The flagellar assembly factor FliW from Clostridium posed a mixed problem in recognition. Its site combined aliphatic and aromatic side chains with loops bearing exposed backbone and charges of both signs, so a binder had to cover nonpolar surface while accommodating the polar groups beside it.

The target sequence: MELISPIHGKIQYKKEEVITFKKGIPGCEEYKTYVIKEIEESPFKILQSVQNNELAFIIISPFYVIEDYEIKLSGEIIKNIKIENQKDVMIYSIVNVSSKVENITTNLRAPLVLNIKEKFGEQLIVDKDVYKIKHPLM

The starting nanobody: EVQLVESGGGLVQAGGSLRLSCVASGIGYDLLVSAWYRQPPGNERDWVATILLFYTSYADSVKGRFTVSRDNAKNTLYLQMNSLEPEDTATYYCWDNNLKIWGQGTLVTVSS

Predicted starting complex, target first:
Amino acid sequence: MELISPIHGKIQYKKEEVITFKKGIPGCEEYKTYVIKEIEESPFKILQSVQNNELAFIIISPFYVIEDYEIKLSGEIIKNIKIENQKDVMIYSIVNVSSKVENITTNLRAPLVLNIKEKFGEQLIVDKDVYKIKHPLM
Amino acid sequence: EVQLVESGGGLVQAGGSLRLSCVASGIGYDLLVSAWYRQPPGNERDWVATILLFYTSYADSVKGRFTVSRDNAKNTLYLQMNSLEPEDTATYYCWDNNLKIWGQGTLVTVSS
Repeated sequence: MELISPIHGKIQYKKEEVITFKKGIPGCEEYKTYVIKEIEESPFKILQSVQNNELAFIIISPFYVIEDYEIKLSGEIIKNIKIENQKDVMIYSIVNVSSKVENITTNLRAPLVLNIKEKFGEQLIVDKDVYKIKHPLM
Repeated sequence: EVQLVESGGGLVQAGGSLRLSCVASGIGYDLLVSAWYRQPPGNERDWVATILLFYTSYADSVKGRFTVSRDNAKNTLYLQMNSLEPEDTATYYCWDNNLKIWGQGTLVTVSS
């Protein structure tokens, strides 16, 4: 499988690497299938839509941003993305890019939770006011 | 209306160097998540390089010869092209991911 991502060029991927967000990602709900592209020597990754080549999210582990970051997964989410083992869970927060480097933020309030074995993902809301939608990365 | 404007293209002999610039017009805008592409004559547009915040990546055909950089004080994205080859002849475009726009392109011709 192959796509052209404007921000990275040619991306080759296998069907088993495709992650399905059954509910989509808020704001882009019609696009449900994504692949993750690693950036060499970078904590950032690209969450690339396979349905819309121009749609890509920049993501980072929230644990790189706040060391003691924690989330509690509801039984509903565990069922929806078919989590069977904690080792199969990956957490990412979306990076918000603005016109100036000092204004780059990441959304710690609404992380993406991925089952890397079953290849499902869902964005959830963390019920903790200390976690900001626009947490500075600088 | 924001536009991307590339400049610095021209005619250069093989082995030479050029530096391309890309500027977002109108307002000081850091090109934080952006890419360079090129379209050789009669061919499709090919990815050349990406800058993602503080990290860069390159197509294999240009790695070691081309360098992307950004000068936030000038709101300018650069592509430094060294050791140019005739196969580098193309119209070069910049793309900004946040704005979802392409520039108009700047022509680079590398003669043998």

All structures and binding outcomes described here were computed predictions rather than measurements. Residues are numbered sequentially along each chain, without an antibody numbering scheme.

In the starting model, the binder's Val33, Ala35, Thr50, Trp95 and Asn97 gathered around target Ile7. CDR1 met the target loop from Val97 to Val101, and CDR2 covered target Phe44 and its neighbours. A script chose the swaps and applied each set to the running best.

### Candidate 1: Y29H and L52T

Pairing Y29H with L52T gave a design far inferior to the start by the score. Binder Tyr29 had rested on target Ser99, and Leu52 in CDR2 on target Ile39, Phe44, Ile46 and Ile58. A small, polar threonine plausibly suited that greasy patch poorly, but no reliable pose emerged and neither swap was tested alone.

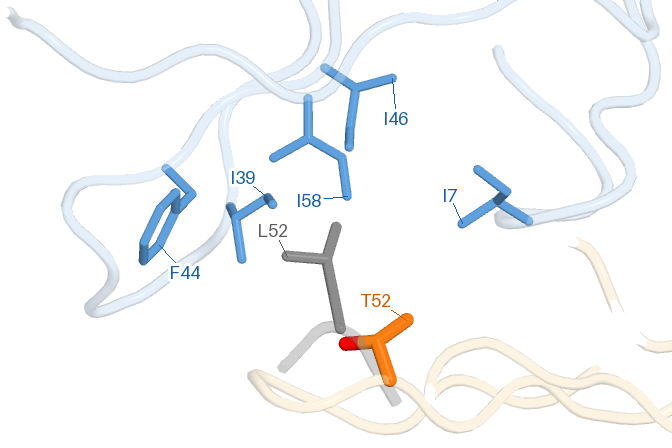
L52T is shown with the old side chain gray, the new one orange, and target Ile7, Ile39, Phe44, Ile46 and Ile58 blue. Here and below, any dashes link polar atoms that lie close in one sampled model; the text follows the consensus of the predictions, so the two can differ.

### Candidate 2: D30G and N97V

D30G with N97V was inferior by the score. In CDR1, Asp30 had formed a salt bridge with target Lys100 and hydrogen bonds to the backbone of target Ser99 and Val101, whereas glycine only grazed Ser99. The new valine in CDR3 kept asparagine's contact with target Ile7. The lost polar contacts offered a likely, though unisolated, explanation.

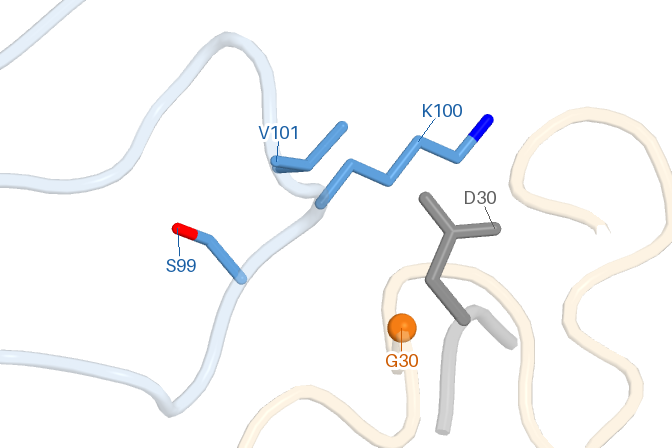
D30G is shown beside target Ser99, Lys100 and Val101.

### Candidate 3: D30V

D30V alone also proved inferior to the start. Valine preserved the backbone hydrogen bond with target Ser99 but gave up the interactions with target Lys100 and Val101, suggesting that the aspartate side chain itself mattered.

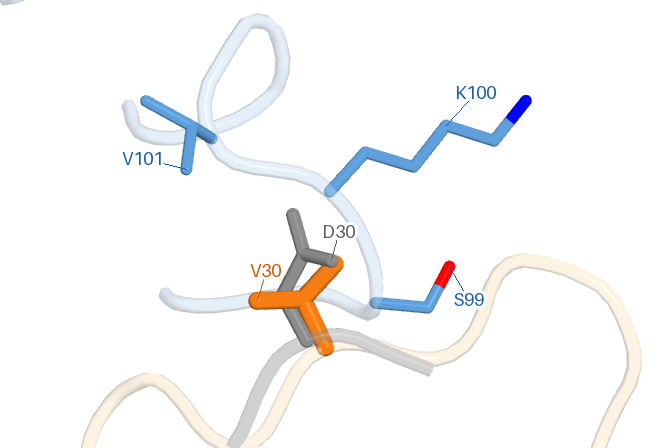
D30V is shown with target Ser99, Lys100 and Val101.

### Candidate 4: S34D and K100V

By the score, S34D with K100V was greatly inferior. The binder's Ser34 had only brushed target Ile7, and its own Lys100, in CDR3, had scarcely reached target Glu54. The candidate could not be placed with confidence, and such marginal contacts did not explain why.

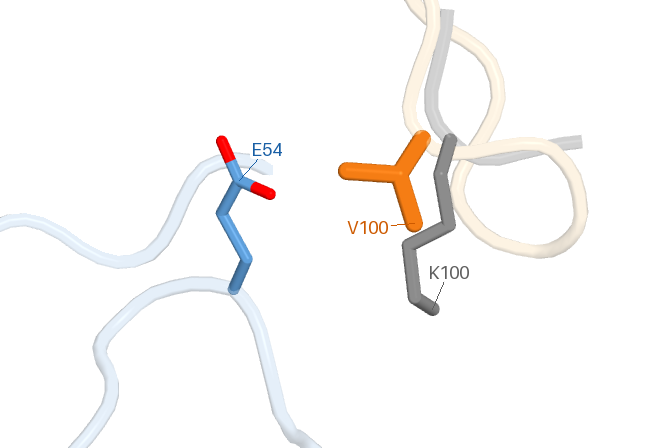
K100V is shown near target Glu54, overlaid on the earlier design's pose.

### Candidate 5: S57E

S57E was superior by the score and became the running best. Ser57 in CDR2 had hardly reached target His8. The longer glutamate hydrogen-bonded to that histidine, lay against target Ile39 and bonded to the backbone of target Glu40. Elsewhere, binder Asn97 gained a hydrogen bond to the backbone of target Ala56. The added reach apparently outweighed both the like charge of Glu40 and the loss of binder Asp30's salt bridge.

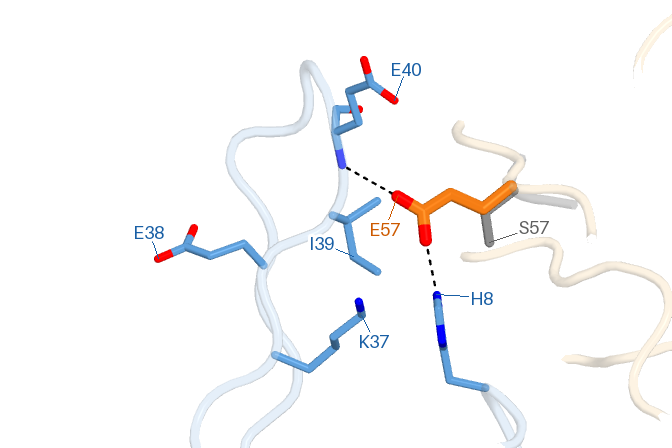
S57E is shown with target His8, Lys37, Glu38, Ile39 and Glu40.

### Candidate 6: W95G

W95G, made on the S57E design, was far inferior by the score. Trp95 in CDR3 had lain against target Pro6, Ile7 and Glu54. With glycine no dependable pose was found, consistent with the loss of a broad supporting surface.

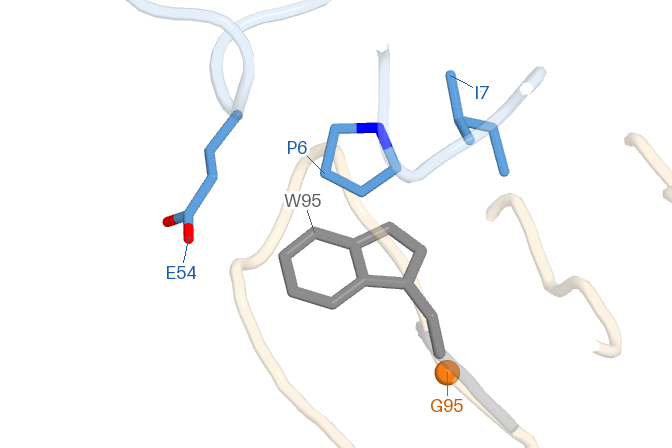
W95G is overlaid on the earlier pose, with target Pro6, Ile7 and Glu54.

### Candidate 7: L32D and S34A

Together, L32D and S34A were markedly inferior to the running best. Leu32 in CDR1 had nestled among target Val97, Val101 and Ile104, while binder Ser34 only skimmed target Ile7. Burying a carboxylate among those aliphatic groups was probably costly, although the paired swaps and an uncertain pose left the cause open.

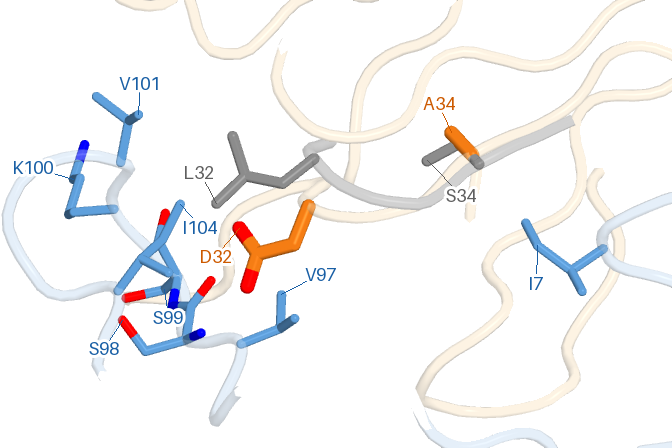
L32D and S34A are overlaid on the earlier pose, with target Ile7, Val97 to Val101, and Ile104.

### Candidate 8: T50Y

The score rated T50Y inferior. Thr50 in CDR2 had touched target Ile7 and His8 and hydrogen-bonded to the Ile7 backbone; tyrosine kept the packing without the bond. In the binder's framework, Trp47 gained a bond to that backbone, but Tyr37 lost its bonds to target Ser5 and Gly9. The compact threonine seemed to fit this loop better.

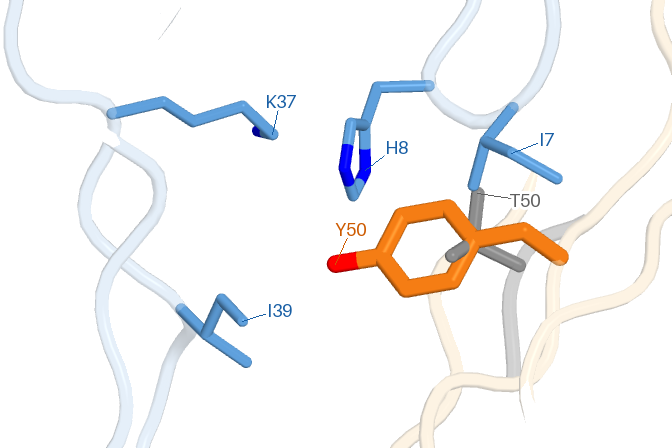
T50Y is shown with target Ile7, His8, Lys37 and Ile39.

### Candidate 9: W95I

W95I came out far inferior by the score. Isoleucine made only glancing contact with target Pro6 and Ile7 and none with target Glu54, all of which the indole had covered. Together with the glycine result, this suggested that the position needed a large side chain, and that hydrophobicity alone was insufficient.

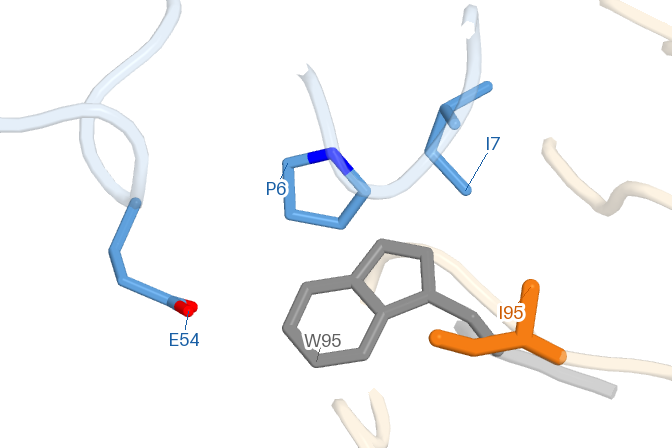
W95I is shown beside target Pro6, Ile7 and Glu54.

### Candidate 10: Y29S and N98L

The combination of Y29S and N98L was inferior by a wide margin. It removed the CDR1 ring that lay on target Ser99 and replaced a CDR3 amide at the fringe of target Val97 and Ser98. Without a trustworthy pose, the effects could not be separated.

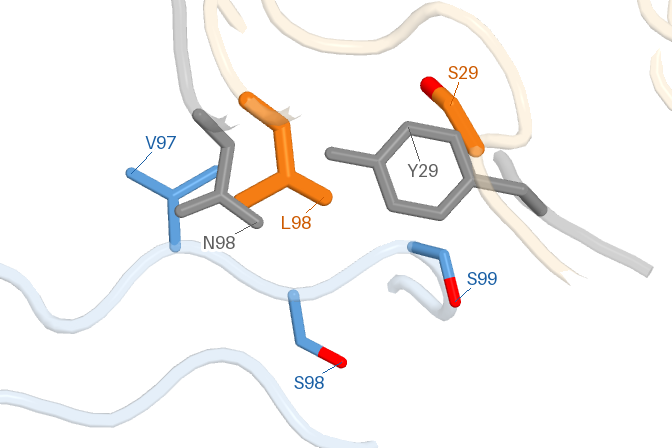
N98L and Y29S are shown with target Val97, Ser98 and Ser99.

### Candidate 11: V33W and L53I

V33W with L53I was superior by the score, and both joined S57E in the running best. In CDR1, Trp33 kept valine's contacts with target Ile7, Ile58 and Val97, reached target Ala56 and His8, and hydrogen-bonded to the histidine. In CDR2, Ile53 retained target Phe44 and Ile104 and added Val97. Binder Glu57 also gained a salt bridge with target Lys37. Fuller coverage of the nonpolar surface probably helped, though the credit belonged to the pair.

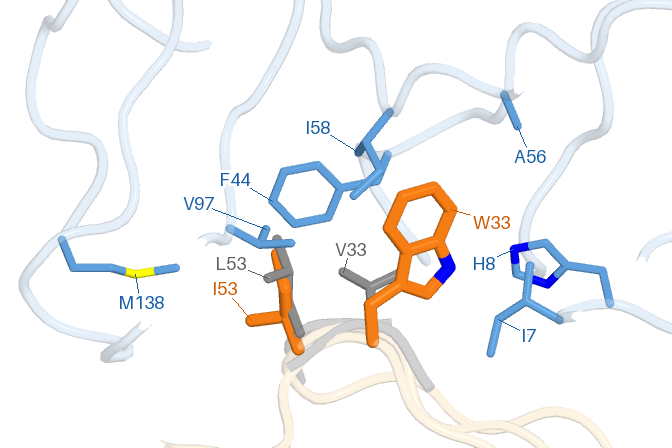
V33W and L53I are shown with target Ile7, His8, Phe44, Ala56, Ile58, Val97 and Met138.

### Candidate 12: W33F

W33F was about level with the running best by the score, so tryptophan stayed. Phenylalanine lost contact with target His8 and Val97 but kept Ile7, Ala56 and Ile58 and added Ile46, while binder Tyr37 recovered hydrogen bonds to the target backbone. Either aromatic ring seemed adequate, even without the indole's hydrogen bond.

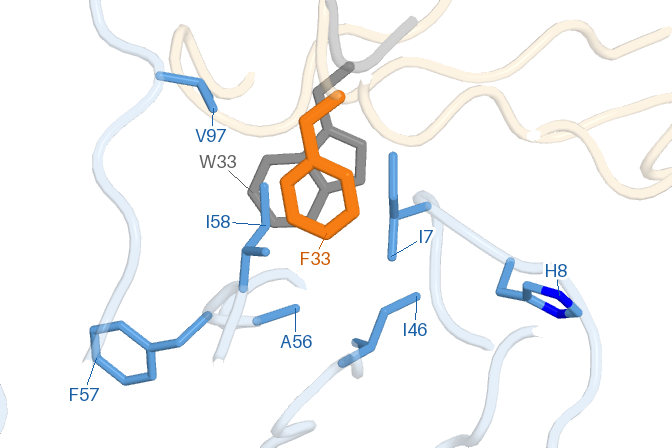
W33F is shown among target Ile7, His8, Ile46, Ala56, Phe57, Ile58 and Val97.

### Candidate 13: D30R and I53L

Combining D30R with the reversion I53L produced a far inferior design. Arginine lay against target Lys100 and Val101 but lacked aspartate's hydrogen bonds to the loop, and it set one positive charge beside another. Leucine kept isoleucine's contacts and added target Met138, which made arginine the likelier cause without proving it.

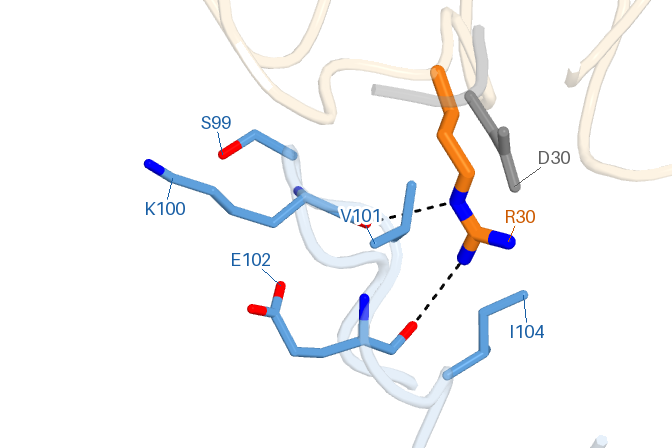
D30R is shown with target Ser99, Lys100, Val101, Glu102 and Ile104.

### Candidate 14: A35Y and K100Q

A35Y with K100Q was greatly inferior by the score. Binder Ala35 had sat just within reach of target Ile7; tyrosine instead grazed target Ile46, and binder Trp33 lost its Ile7 contact and its bond to target His8. The new glutamine, like the lysine, scarcely met target Glu54. Crowding by the tyrosine was a plausible reading.

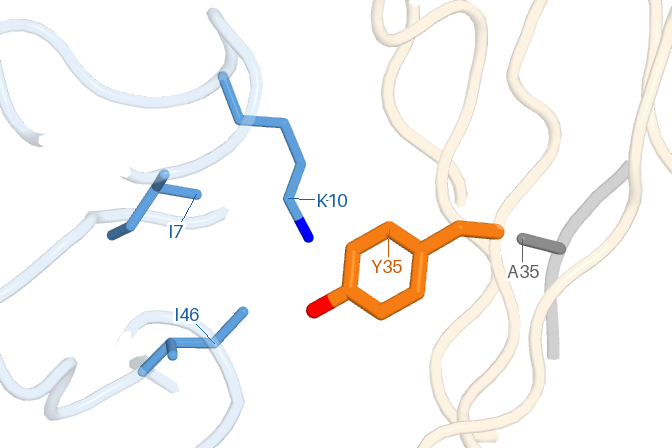
A35Y is shown with target Ile7, Lys10 and Ile46.

### Candidate 15: D30E and A35P

The score judged D30E with A35P far inferior. Glutamate preserved aspartate's hydrogen bonds and its contact with target Lys100. Proline pressed closer to target Ile7 than alanine had, while binder Trp33 lost packing against target His8 and Val97. Proline may have strained the local backbone, but the pairing prevented a firm assignment.

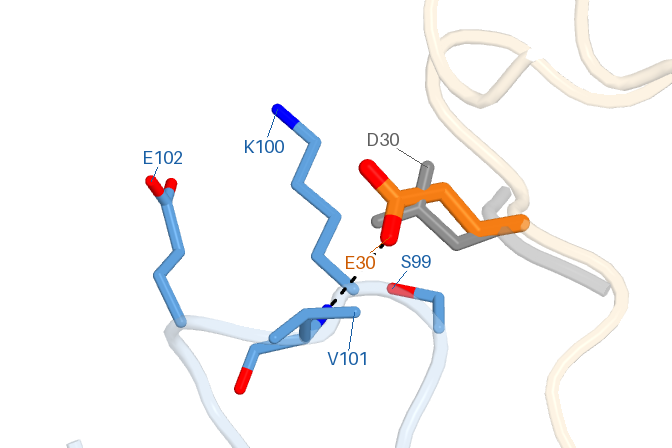
D30E is shown beside target Ser99, Lys100, Val101 and Glu102.

### Candidate 16: A35L

On its own, A35L was far inferior by the score. Leucine gained packing against target Pro6 and Ile7, yet binder Trp33 lost its hold on target His8. Every larger residue tried at binder position 35 coincided with altered Trp33 contacts, suggesting that there was little room to spare.

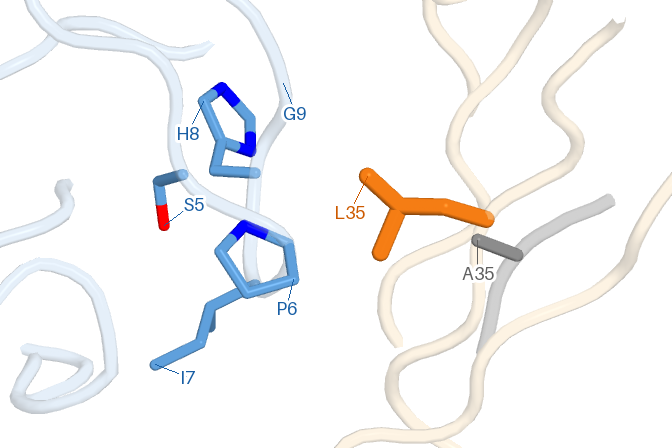
A35L is shown along the target stretch from Ser5 to Gly9.

### Candidate 17: G28D and N98Q

G28D with N98Q proved superior by the score, and both swaps were carried forward. Where Gly28 in CDR1 had merely skirted the target loop, aspartate formed a salt bridge with target Lys100, and binder Asp30 regained its own. In CDR3, the longer Gln98 turned a faint contact into hydrogen bonds with the backbone of target Val97 and Ser98. Either gain could have offset the lost bond between binder Glu57 and target His8.

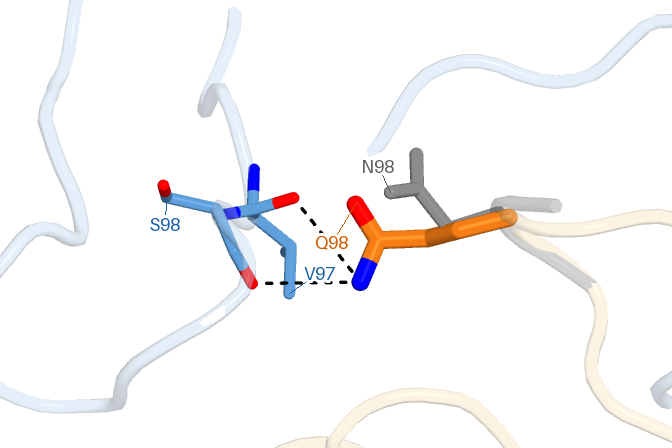
N98Q is shown with target Val97 and Ser98.

### Candidate 18: L32D and N97Q

Against the new running best, L32D with N97Q was far inferior. Aspartate kept only target Val101 from leucine's aliphatic cluster, and binder Phe54 lost its contact with that valine. Binder Gln97 still touched target Ile7 and added a hydrogen bond to the backbone of target Glu54. As in candidate 7, a charge in a nonpolar setting was the probable cause, though never isolated.

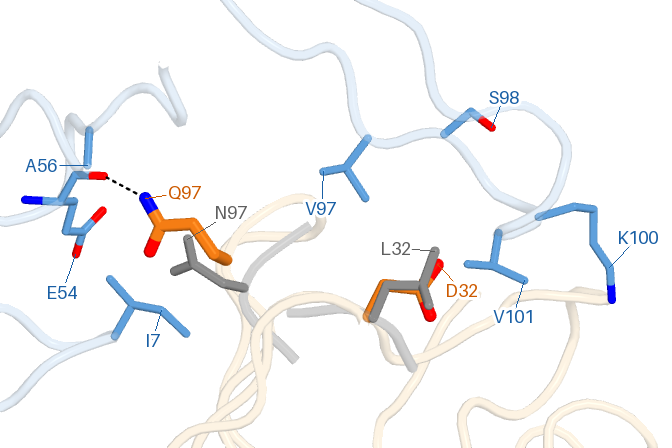
L32D and N97Q are shown with target residues including Ile7, Glu54, Ala56, Val97 and Val101.

### The resulting design

The best design overall was candidate 17, carrying G28D, V33W, L53I, S57E and N98Q. It was far superior to the start by the score, and its interface was predicted with confidence.

Its sequence: EVQLVESGGGLVQAGGSLRLSCVASGIDYDLLWSAWYRQPPGNERDWVATILIFYTEYADSVKGRFTVSRDNAKNTLYLQMNSLEPEDTATYYCWDNQLKIWGQGTLVTVSS

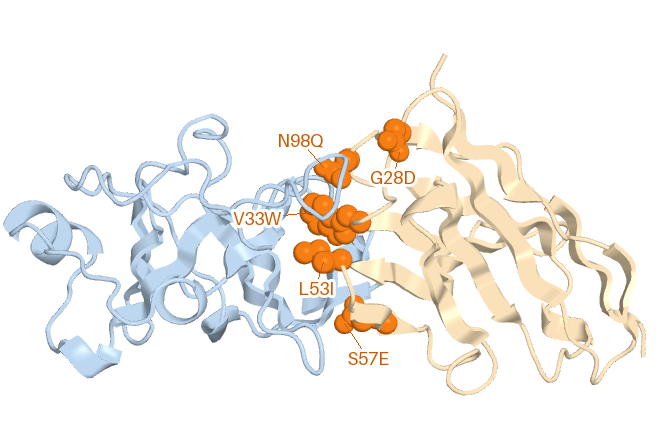
The whole final complex is shown with the target pale blue, the binder pale orange and the side chains that differ from the start as orange spheres.

The predictions favored a nonpolar core with polar side chains reaching its rim. Around target Ile7, they favored the binder's broad Trp95, a compact Thr50, a small Ala35 and either tryptophan or phenylalanine at position 33. Binder Leu32, Leu52 and Ile53 supplied aliphatic cover for target Phe44, Ile58, Val97, Val101 and Ile104. At the rim, the favored binder offered Asp28 and Asp30 to target Lys100, Glu57 to target Lys37, and Gln98 to the backbone of target Val97 and Ser98.

On the binder, the predictions disfavored shrinking Trp95, enlarging Ala35, putting tyrosine at position 50 and removing the carboxylate at position 30. On the weaker evidence of paired swaps, they also disfavored aspartate at position 32 and replacing Tyr29 or Leu52.